Our target is a DUF6699 domain-containing protein from Mycena.

Target sequence: MSPFLDRHPNARAHNLVAFADSPLLNYDISLHPSTITTHFQGVSTAGYLEPAVYPPQRAITIVTPHLPWSIPVTASNGRYVTVSDALNALYRSLRTNVTAVEFNSLGTQKLMRRASEAYAHRYMRLRGHRGYDEEKKQGVKRVDFLMGCTKFRGLSPTSSADVWRIHVS

Starting binder sequence: INFPDAAGLSKEEIRELVRKLRAGEISEEDKERLEDALVDIIMHSENEKLREEVKKVLREVEAA

Predicted structure:
């Protein structure tokens, strides 16, 4: 099949990560991908090694209007980005600490407060447990720009074959 | 701006609050109601143009 034909009407995400009203994965993207659960038991670990998107890409960029940063994803197998590659890159990118300049780019006091509240809720879930002090010490992370809306809803195509939109709620 | 309903306010109520803001007639209580609606729109909209326009209005509220 020629790449020209695949670009126009056929771009789609793997069913495990496709944007849907009822996503197959139950995943909070502020948490490690090992915390993912599914609604049914038929999802095998082999699906995570399949191409995340079709046609397969050697690299993709994940974007959302809710973040000022794009999320690069590269192929761990040297051939195509897998579902696992996408989920791991998403998690690792969102764990990045935010600089003061970046925090101020939220642009309003109300949005900065909402991001700070997301940060607080994130470390407060560890209160009374190991890791609380370190999580609090690290400060605001990129995931906090999602204002606590971290439920993975899936990926949808854009006009560029290598750029994919993430949906969260 | 084509505001949606948000945070328990209708689009018509949101427009009225913006009118009051720009006329210098908005109460502190109504400022807070407007801010909550604008943030709700920003958090739930995938429309980049709308989000940017609403952020501008939110900055107006904070400056008033």
């Amino acid at each position: 099949m020629s790449p020209f034909l695949d670009r126009h009407p056929n771009a789609r995400a793997h069913n495990l990560v496709a944007f849907a009203d009822s996503p197959l994965l139950n995943y909070d993207i502020s948490l490690h991908p090992s915390t993912i659960t599914t609604h049914f038991q038929g999802v095998s670990t082999a699906g995570y090694l399949e191409p995340a998107v079709y046609p397969p890409q050697r690299a993709i960029t994940i974007v959302t209007p809710h973040l000022p940063w794009s999320i690069p994803v590269t192929a761990s197998n040297g051939r195509y980005v897998t579902v696992s590659d996408a989920l791991n890159a998403l998690y690792r990118s969102l764990r990045t600490n935010v600089t003061a300049v970046e925090f101020n780019s939220l642009g309003t006091q109300k949005l900065m407060r909402r991001a700070s509240e997301a940060y607080a809720h994130r470390y407060m879930r560890l209160r009374g447990h190991r890791g609380y002090d370190e999580e609090k010490k690290q400060g605001v992370k990129r995931v906090d720009f999602l204002m606590g809306c971290t439920k993975f809803r899936g990926l949808s195509p854009t006009s560029s074959a290598d750029v994919w939109r993430i949906h969260v709620s | 701006i084509n505001f949606p309903d948000a945070a328990g306010l209708s689009k018509e109520e949101i427009r009225e609050l913006v009118r009051k803001l720009r006329a210098g007639e908005i109460s502190e209580e109504d400022k807070e109601r407007l801010e909550d609606a604008l943030v709700d729109i920003i958090m739930h909209s995938e429309n980049e143009k709308l989000r940017e326009e609403v952020k501008k209005v939110l900055r107006e509220v904070e400056a008033a």

Every structure and binding outcome here is computed rather than measured.

The first candidate makes two substitutions in a binder loop, E to Y at position 46 and N to D at position 47. Probably, they leave the binder holding the target far more tightly, a prediction that makes this the best design so far. E46 only grazes the target's P65, R165 and H167. Y46 rests against P65, H66 and H167 and hydrogen-bonds to the backbone of V168, while the neighboring binder S45 gains a backbone hydrogen bond to H66. Position 47 makes no lasting contact either way. The broad tyrosine ring looks like the explanation, though the substitutions are not tested separately. Both are carried forward.

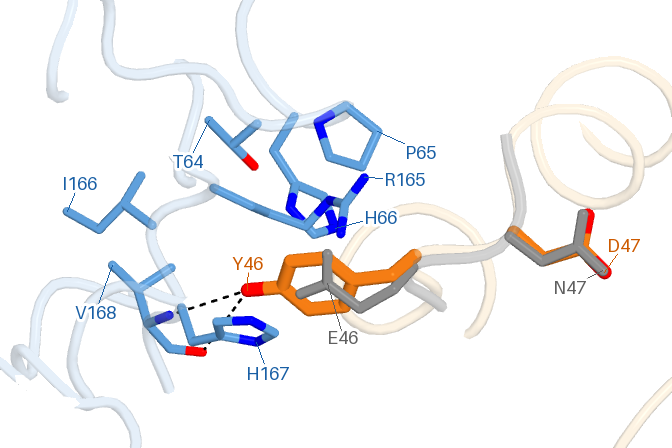
E to Y at position 46 and N to D at position 47 near target P65, H66, H167 and V168, with old side chains gray, new ones orange and target residues blue. Each close-up shows one of several predicted models, with close polar atoms joined by dashes; a bond that most other predictions lack is treated as absent in the text.

Next, in the binder's third helix, come E to T at position 48 and L to I at position 58. This binder is predicted to outbind the best design so far, and we keep both. T48 only brushes target P65, where E48 sat against it, and I58 keeps target T108 but gives up K110 and L111. Elsewhere, binder Y46 reaches target R165, and binder R51 and R59 hydrogen-bond to target H66 and G107 respectively, although the S45 bond lapses. Since the substituted residues themselves touch less, the benefit may be indirect.

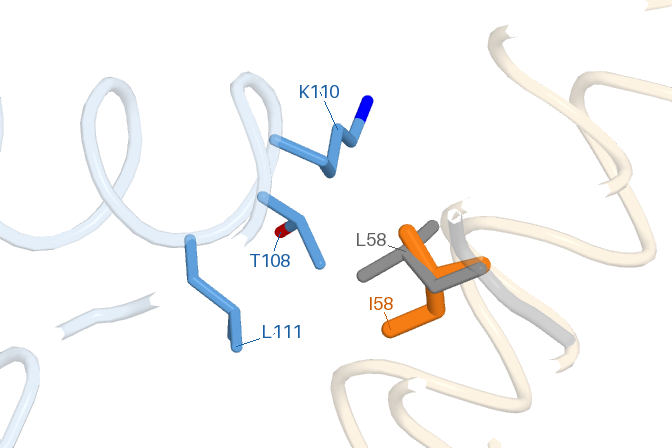
L to I at position 58, with target T108, K110 and L111.

Now take R to I at position 51, in the same helix. The prediction flags a possible affinity gain, and I51 joins the best design so far. Arginine lies against target P65 and H66, hydrogen-bonding to both, whereas isoleucine simply rests on P65. Binder R59 loses its bond, but binder M43 now reaches target H66 and L146, and S45 regains its bond to H66. A compact, nonpolar side chain may suit the proline ring while leaving H66 accessible to other binder residues.

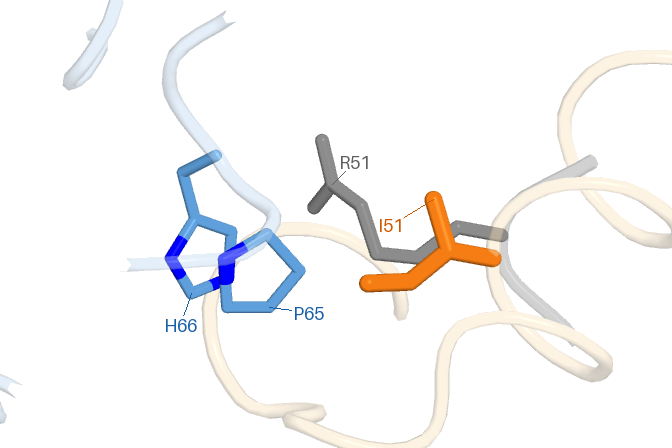
R to I at position 51, with target P65 and H66.

Moving to the second helix, we have E to D at position 35 and M to F at position 43. Probably, the pair leaves the binder gripping far less tightly than the best design so far, and the modelling finds no reliable bound arrangement. Beforehand, E35 lies against target K110, and M43 nestles among target H66, L146, M147 and C149. Aspartate shortens the reach and phenylalanine adds a rigid ring, but we have no new contacts to tell us which matters.

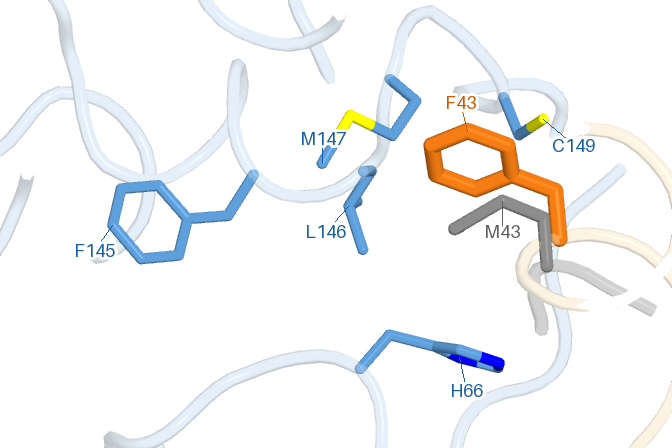
M to F at position 43, laid onto the earlier design's pose, with target H66, L146, M147 and C149.

Here is M to F at position 43 alone. The resulting binder is predicted to underperform the best design so far. F43 keeps target H66, L146 and M147 but misses C149, so flexible methionine seems to fit this largely nonpolar patch better than a flat ring. The loss is smaller than with the pair, which suggests that D35 adds a cost of its own.

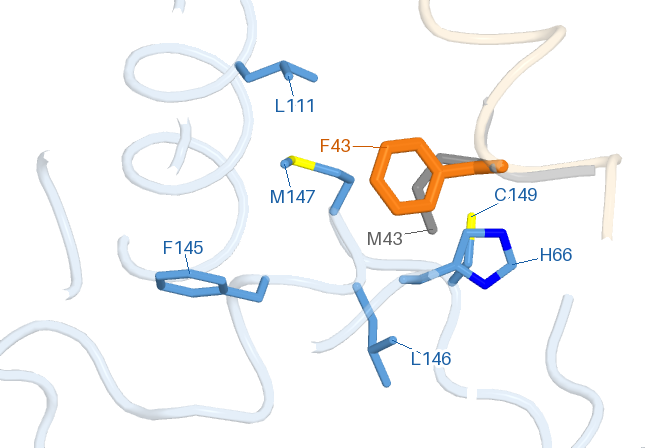
M to F at position 43, with target H66, L146, M147 and C149.

The next candidate has V to T at position 39, in the second helix, and S to T at position 45, in the loop. Here the prediction signals a possible drop in affinity, so neither stays. V39 touches target K110, L111 and R114, while T39 retains only R114, and binder E32 loses a salt bridge to K110. T45 preserves the backbone bond to target H66. Replacing a valine methyl with a hydroxyl may spoil the fit against leucine and the hydrocarbon stem of lysine, though T45 could also contribute.

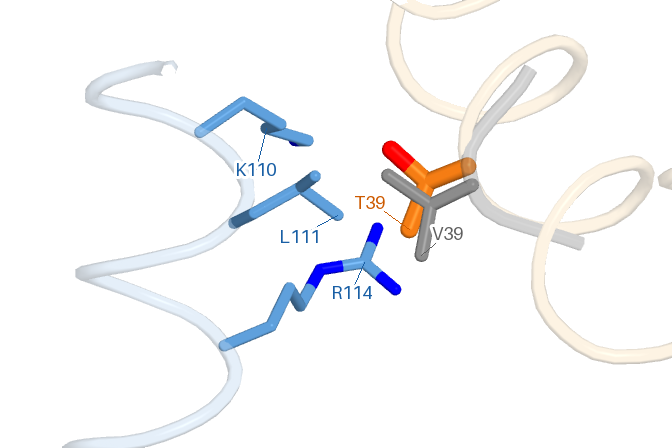
V to T at position 39, with target K110, L111 and R114.

Consider Y to N at position 46 with E to L at position 62. In all likelihood, the prediction says, these leave binding much weaker than in the best design so far. No dependable pose emerges. Asparagine cannot cover the surface that tyrosine does, and leucine cannot make the hydrogen bonds that E62, in the third helix, forms with the backbone of target Q109 and K110. Either change could be responsible.

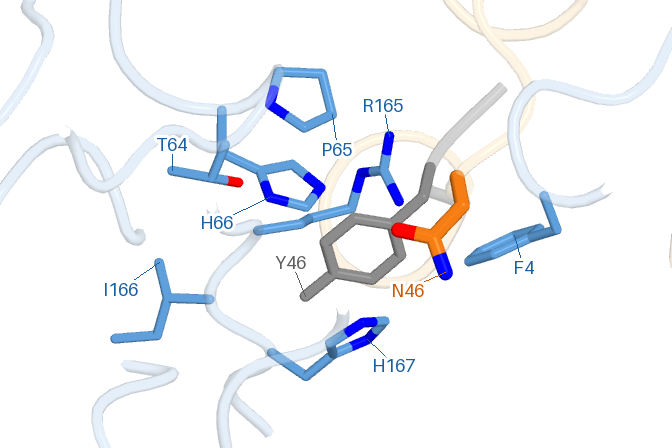
Y to N at position 46, laid onto the earlier design's pose, with target P65, H66, R165 and H167.

With E to R at position 62 alone, the binder is expected to fall far short of the best design so far. Glutamate sits against target T108 and Q109 and bonds to the backbone where a target helix begins. Arginine finds no lasting contact, and the binder's second helix rearranges its contacts with target H66 and R114. The start of a helix exposes backbone NH groups, which welcome a negatively charged acceptor. That would explain why arginine is a poor replacement.

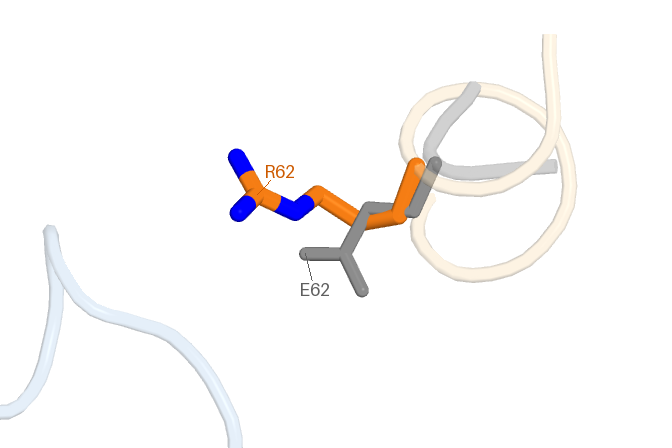
E to R at position 62, with the old binder laid onto the new pose and no target residue close enough to be drawn.

Now we pair E to D at position 35 with M to R at position 43. The forecast is a possible large loss of affinity, with no trustworthy placement on the target. Arginine would bring a charge into methionine's place among target L146, M147 and C149, which seems unfavorable. But aspartate also shortens the side chain beside target K110, so we cannot assign the loss.

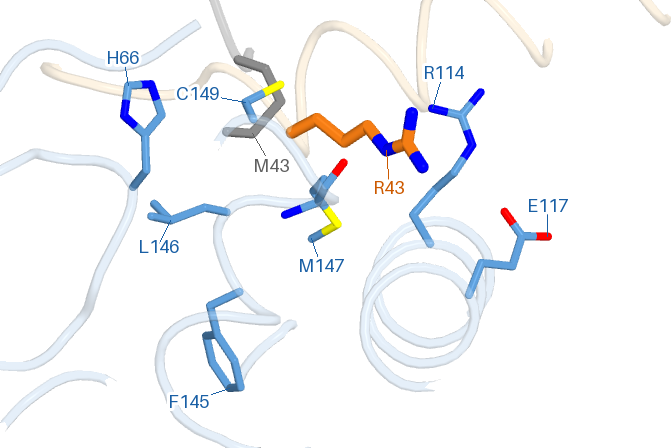
M to R at position 43, laid onto the earlier design's pose, with target H66, R114, L146, M147 and C149.

The following candidate carries Y to Q at position 46 and I to Y at position 51. These probably leave the binder much more loosely attached than the best design so far, according to the prediction. Q46 keeps target R165 and H167 but loses P65, H66 and the V168 bond. Y51 moves from target P65 to H66, and binder M43 stops packing against H66 and L146. New backbone bonds to target H66 and S105 evidently do not compensate. It looks as though the close fit around P65 and H66 matters more.

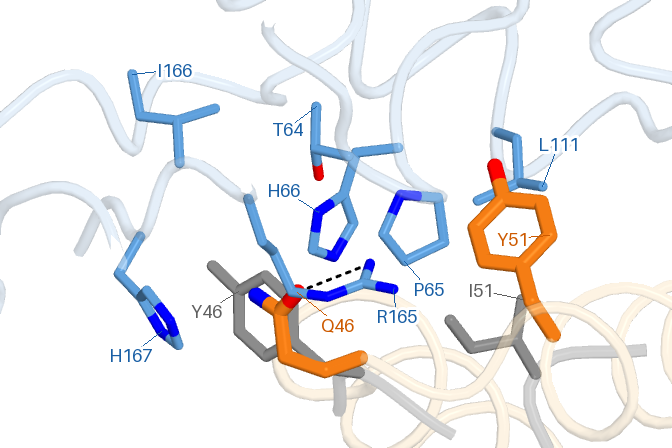
Y to Q at position 46 and I to Y at position 51, with target P65, H66, R165 and H167.

What about I to A at position 51 with K to R at position 55? This binder is predicted to trail the best design so far by a wide margin, and it has no well-defined pose. Alanine may be too small to replace isoleucine against target P65. Arginine's broad charged tip may also disturb the spot where K55 leans on target L111. We cannot separate these possibilities.

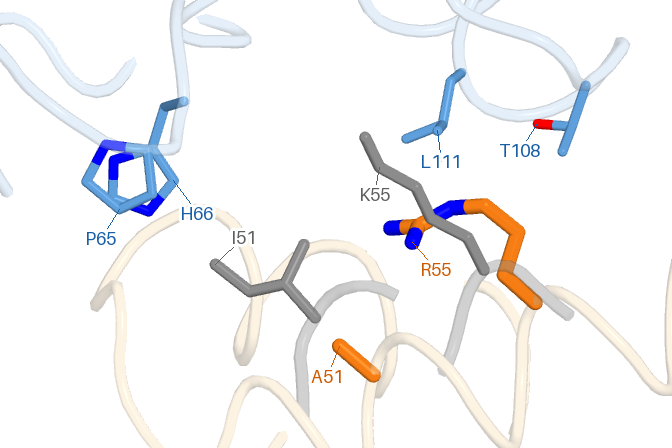
I to A at position 51 and K to R at position 55, laid onto the earlier design's pose, with target P65, H66 and L111.

K to R at position 55 appears again, now with V to F at position 39. The prediction warns of a possible steep fall in affinity, and the binder docks differently. Both original residues touch target L111. Now F39 meets target P51 and Y80, while R55 contacts target G42, S44 and A46 and forms a salt bridge with E50. Extra bulk may prevent the original fit, and the new contacts do not appear to make up for it.

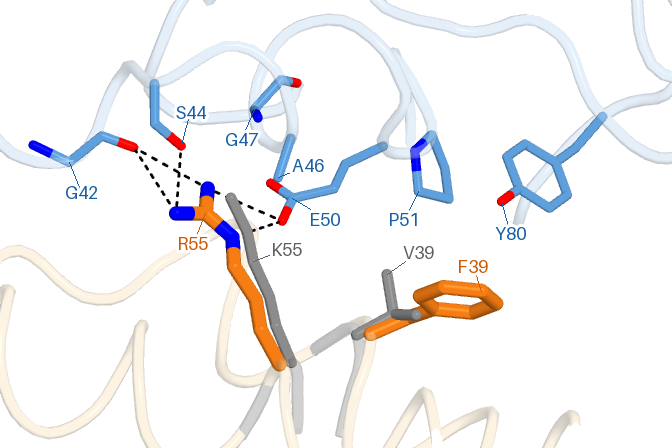
V to F at position 39 and K to R at position 55, with the old binder laid onto the new pose and target S44, E50, P51 and Y80 among the residues drawn.

Next is I to Y at position 51 by itself. Most likely it leaves binding far weaker than in the best design so far, and the calculation settles on no convincing pose. This substitution is therefore enough for a large predicted loss without Q46. Like the original arginine, tyrosine may be too large for the space beside target P65 and H66.

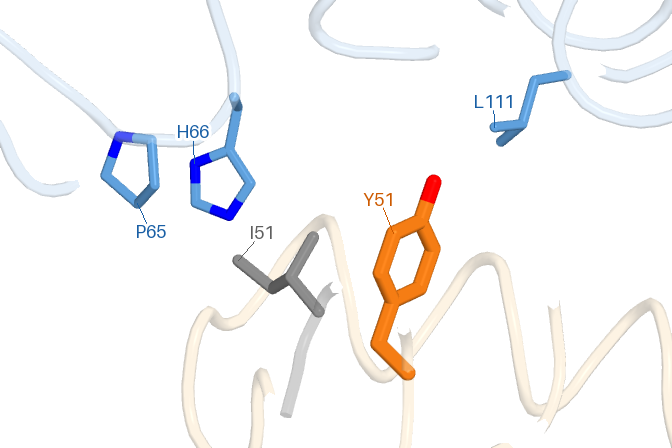
I to Y at position 51, laid onto the earlier design's pose, with target P65, H66 and L111.

A candidate with V to W at position 39 and Y to T at position 46 is expected to bind far worse than the best design so far. Its placement is uncertain. Tryptophan could crowd valine's spot by target K110, L111 and R114, while threonine could leave much of the surface from P65 to H167 uncovered. Either would plausibly hurt.

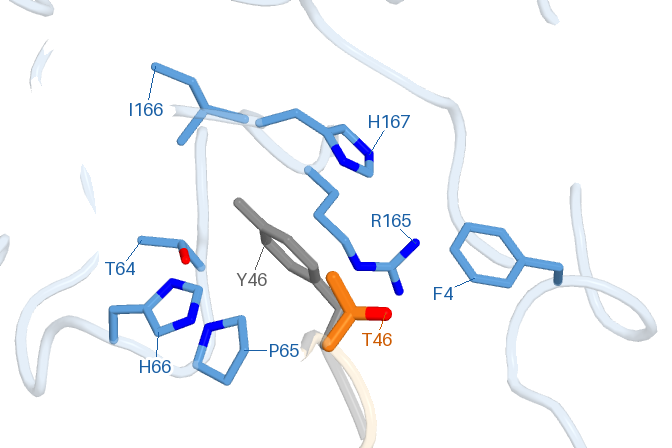
Y to T at position 46, laid onto the earlier design's pose, with target P65, H66, R165 and H167.

Now D to W at position 36, in the second helix. The prediction points to a possible major affinity loss. D36 forms salt bridges with target K110 and R114, whereas W36 merely lies against R114. This positively charged face seems to value an opposite charge well above extra surface area.

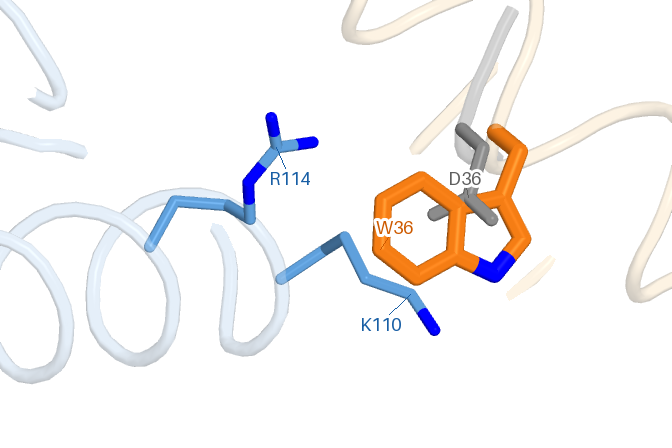
D to W at position 36, with target K110 and R114.

Take E to D at position 35 with S to R at position 45. Probably, they leave the binder holding on far less well than the best design so far, with no credible pose computed. S45 bonds to target H66 through its backbone, which arginine could also do, but a long positive side chain may sit badly near target R165. As before, D35 may share the responsibility.

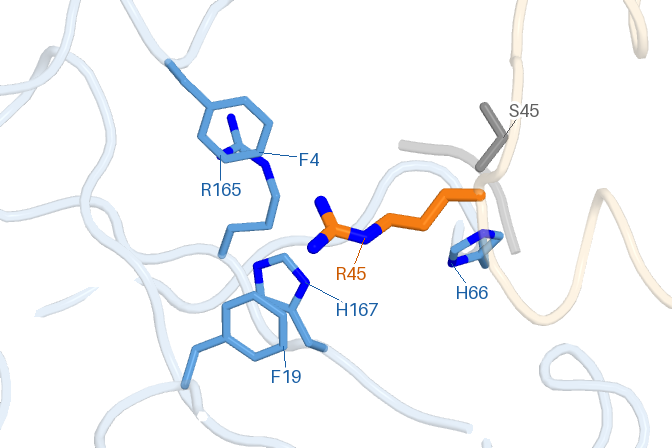
S to R at position 45, laid onto the earlier design's pose, with target H66, R165 and H167.

With S to E at position 45 and I to L at position 51, the binder is predicted to lag far behind the best design so far. Again, no pose is reliable. Glutamate adds size and charge beside target H66, and leucine branches differently from isoleucine against target P65. Both could unsettle this corner, but the contacts cannot tell us.

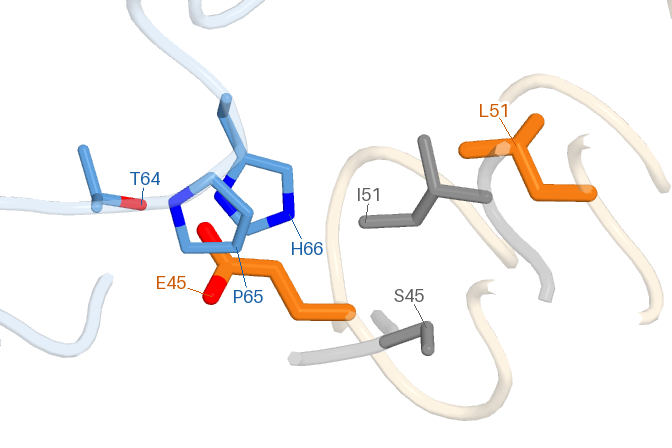
S to E at position 45 and I to L at position 51, laid onto the earlier design's pose, with target T64, P65 and H66.

The best design overall is thus the third candidate, carrying Y46, D47, T48, I51 and I58. It is predicted to bind far better than the starting binder, with a confidently modelled interface.

Final binder sequence: INFPDAAGLSKEEIRELVRKLRAGEISEEDKERLEDALVDIIMHSYDTKLIEEVKKVIREVEAA

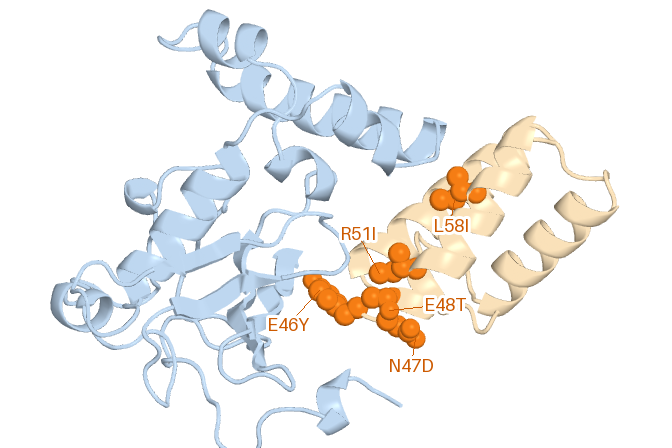
The whole final complex, with the target pale blue, the binder pale orange and side chains that differ from the start as orange spheres.

So what does this target want? Around its P65, H66, R165 and H167, the predictions favor tyrosine at binder position 46, compact isoleucine at 51 and small serine at 45, though the evidence for 45 and 46 comes from paired substitutions. Against target L146, M147 and C149, they favor flexible methionine at 43.

Along the target helix bearing K110, L111 and R114, they favor aspartate at binder position 36 for salt bridges, and glutamate at 62 for the backbone at the helix's start. With less certainty, they support keeping the binder's E35, V39 and K55. The changes to avoid, by these predictions, are losing the acids at 36 and 62, putting aromatic rings at 43 or 51, and probably shrinking Y46 or enlarging V39.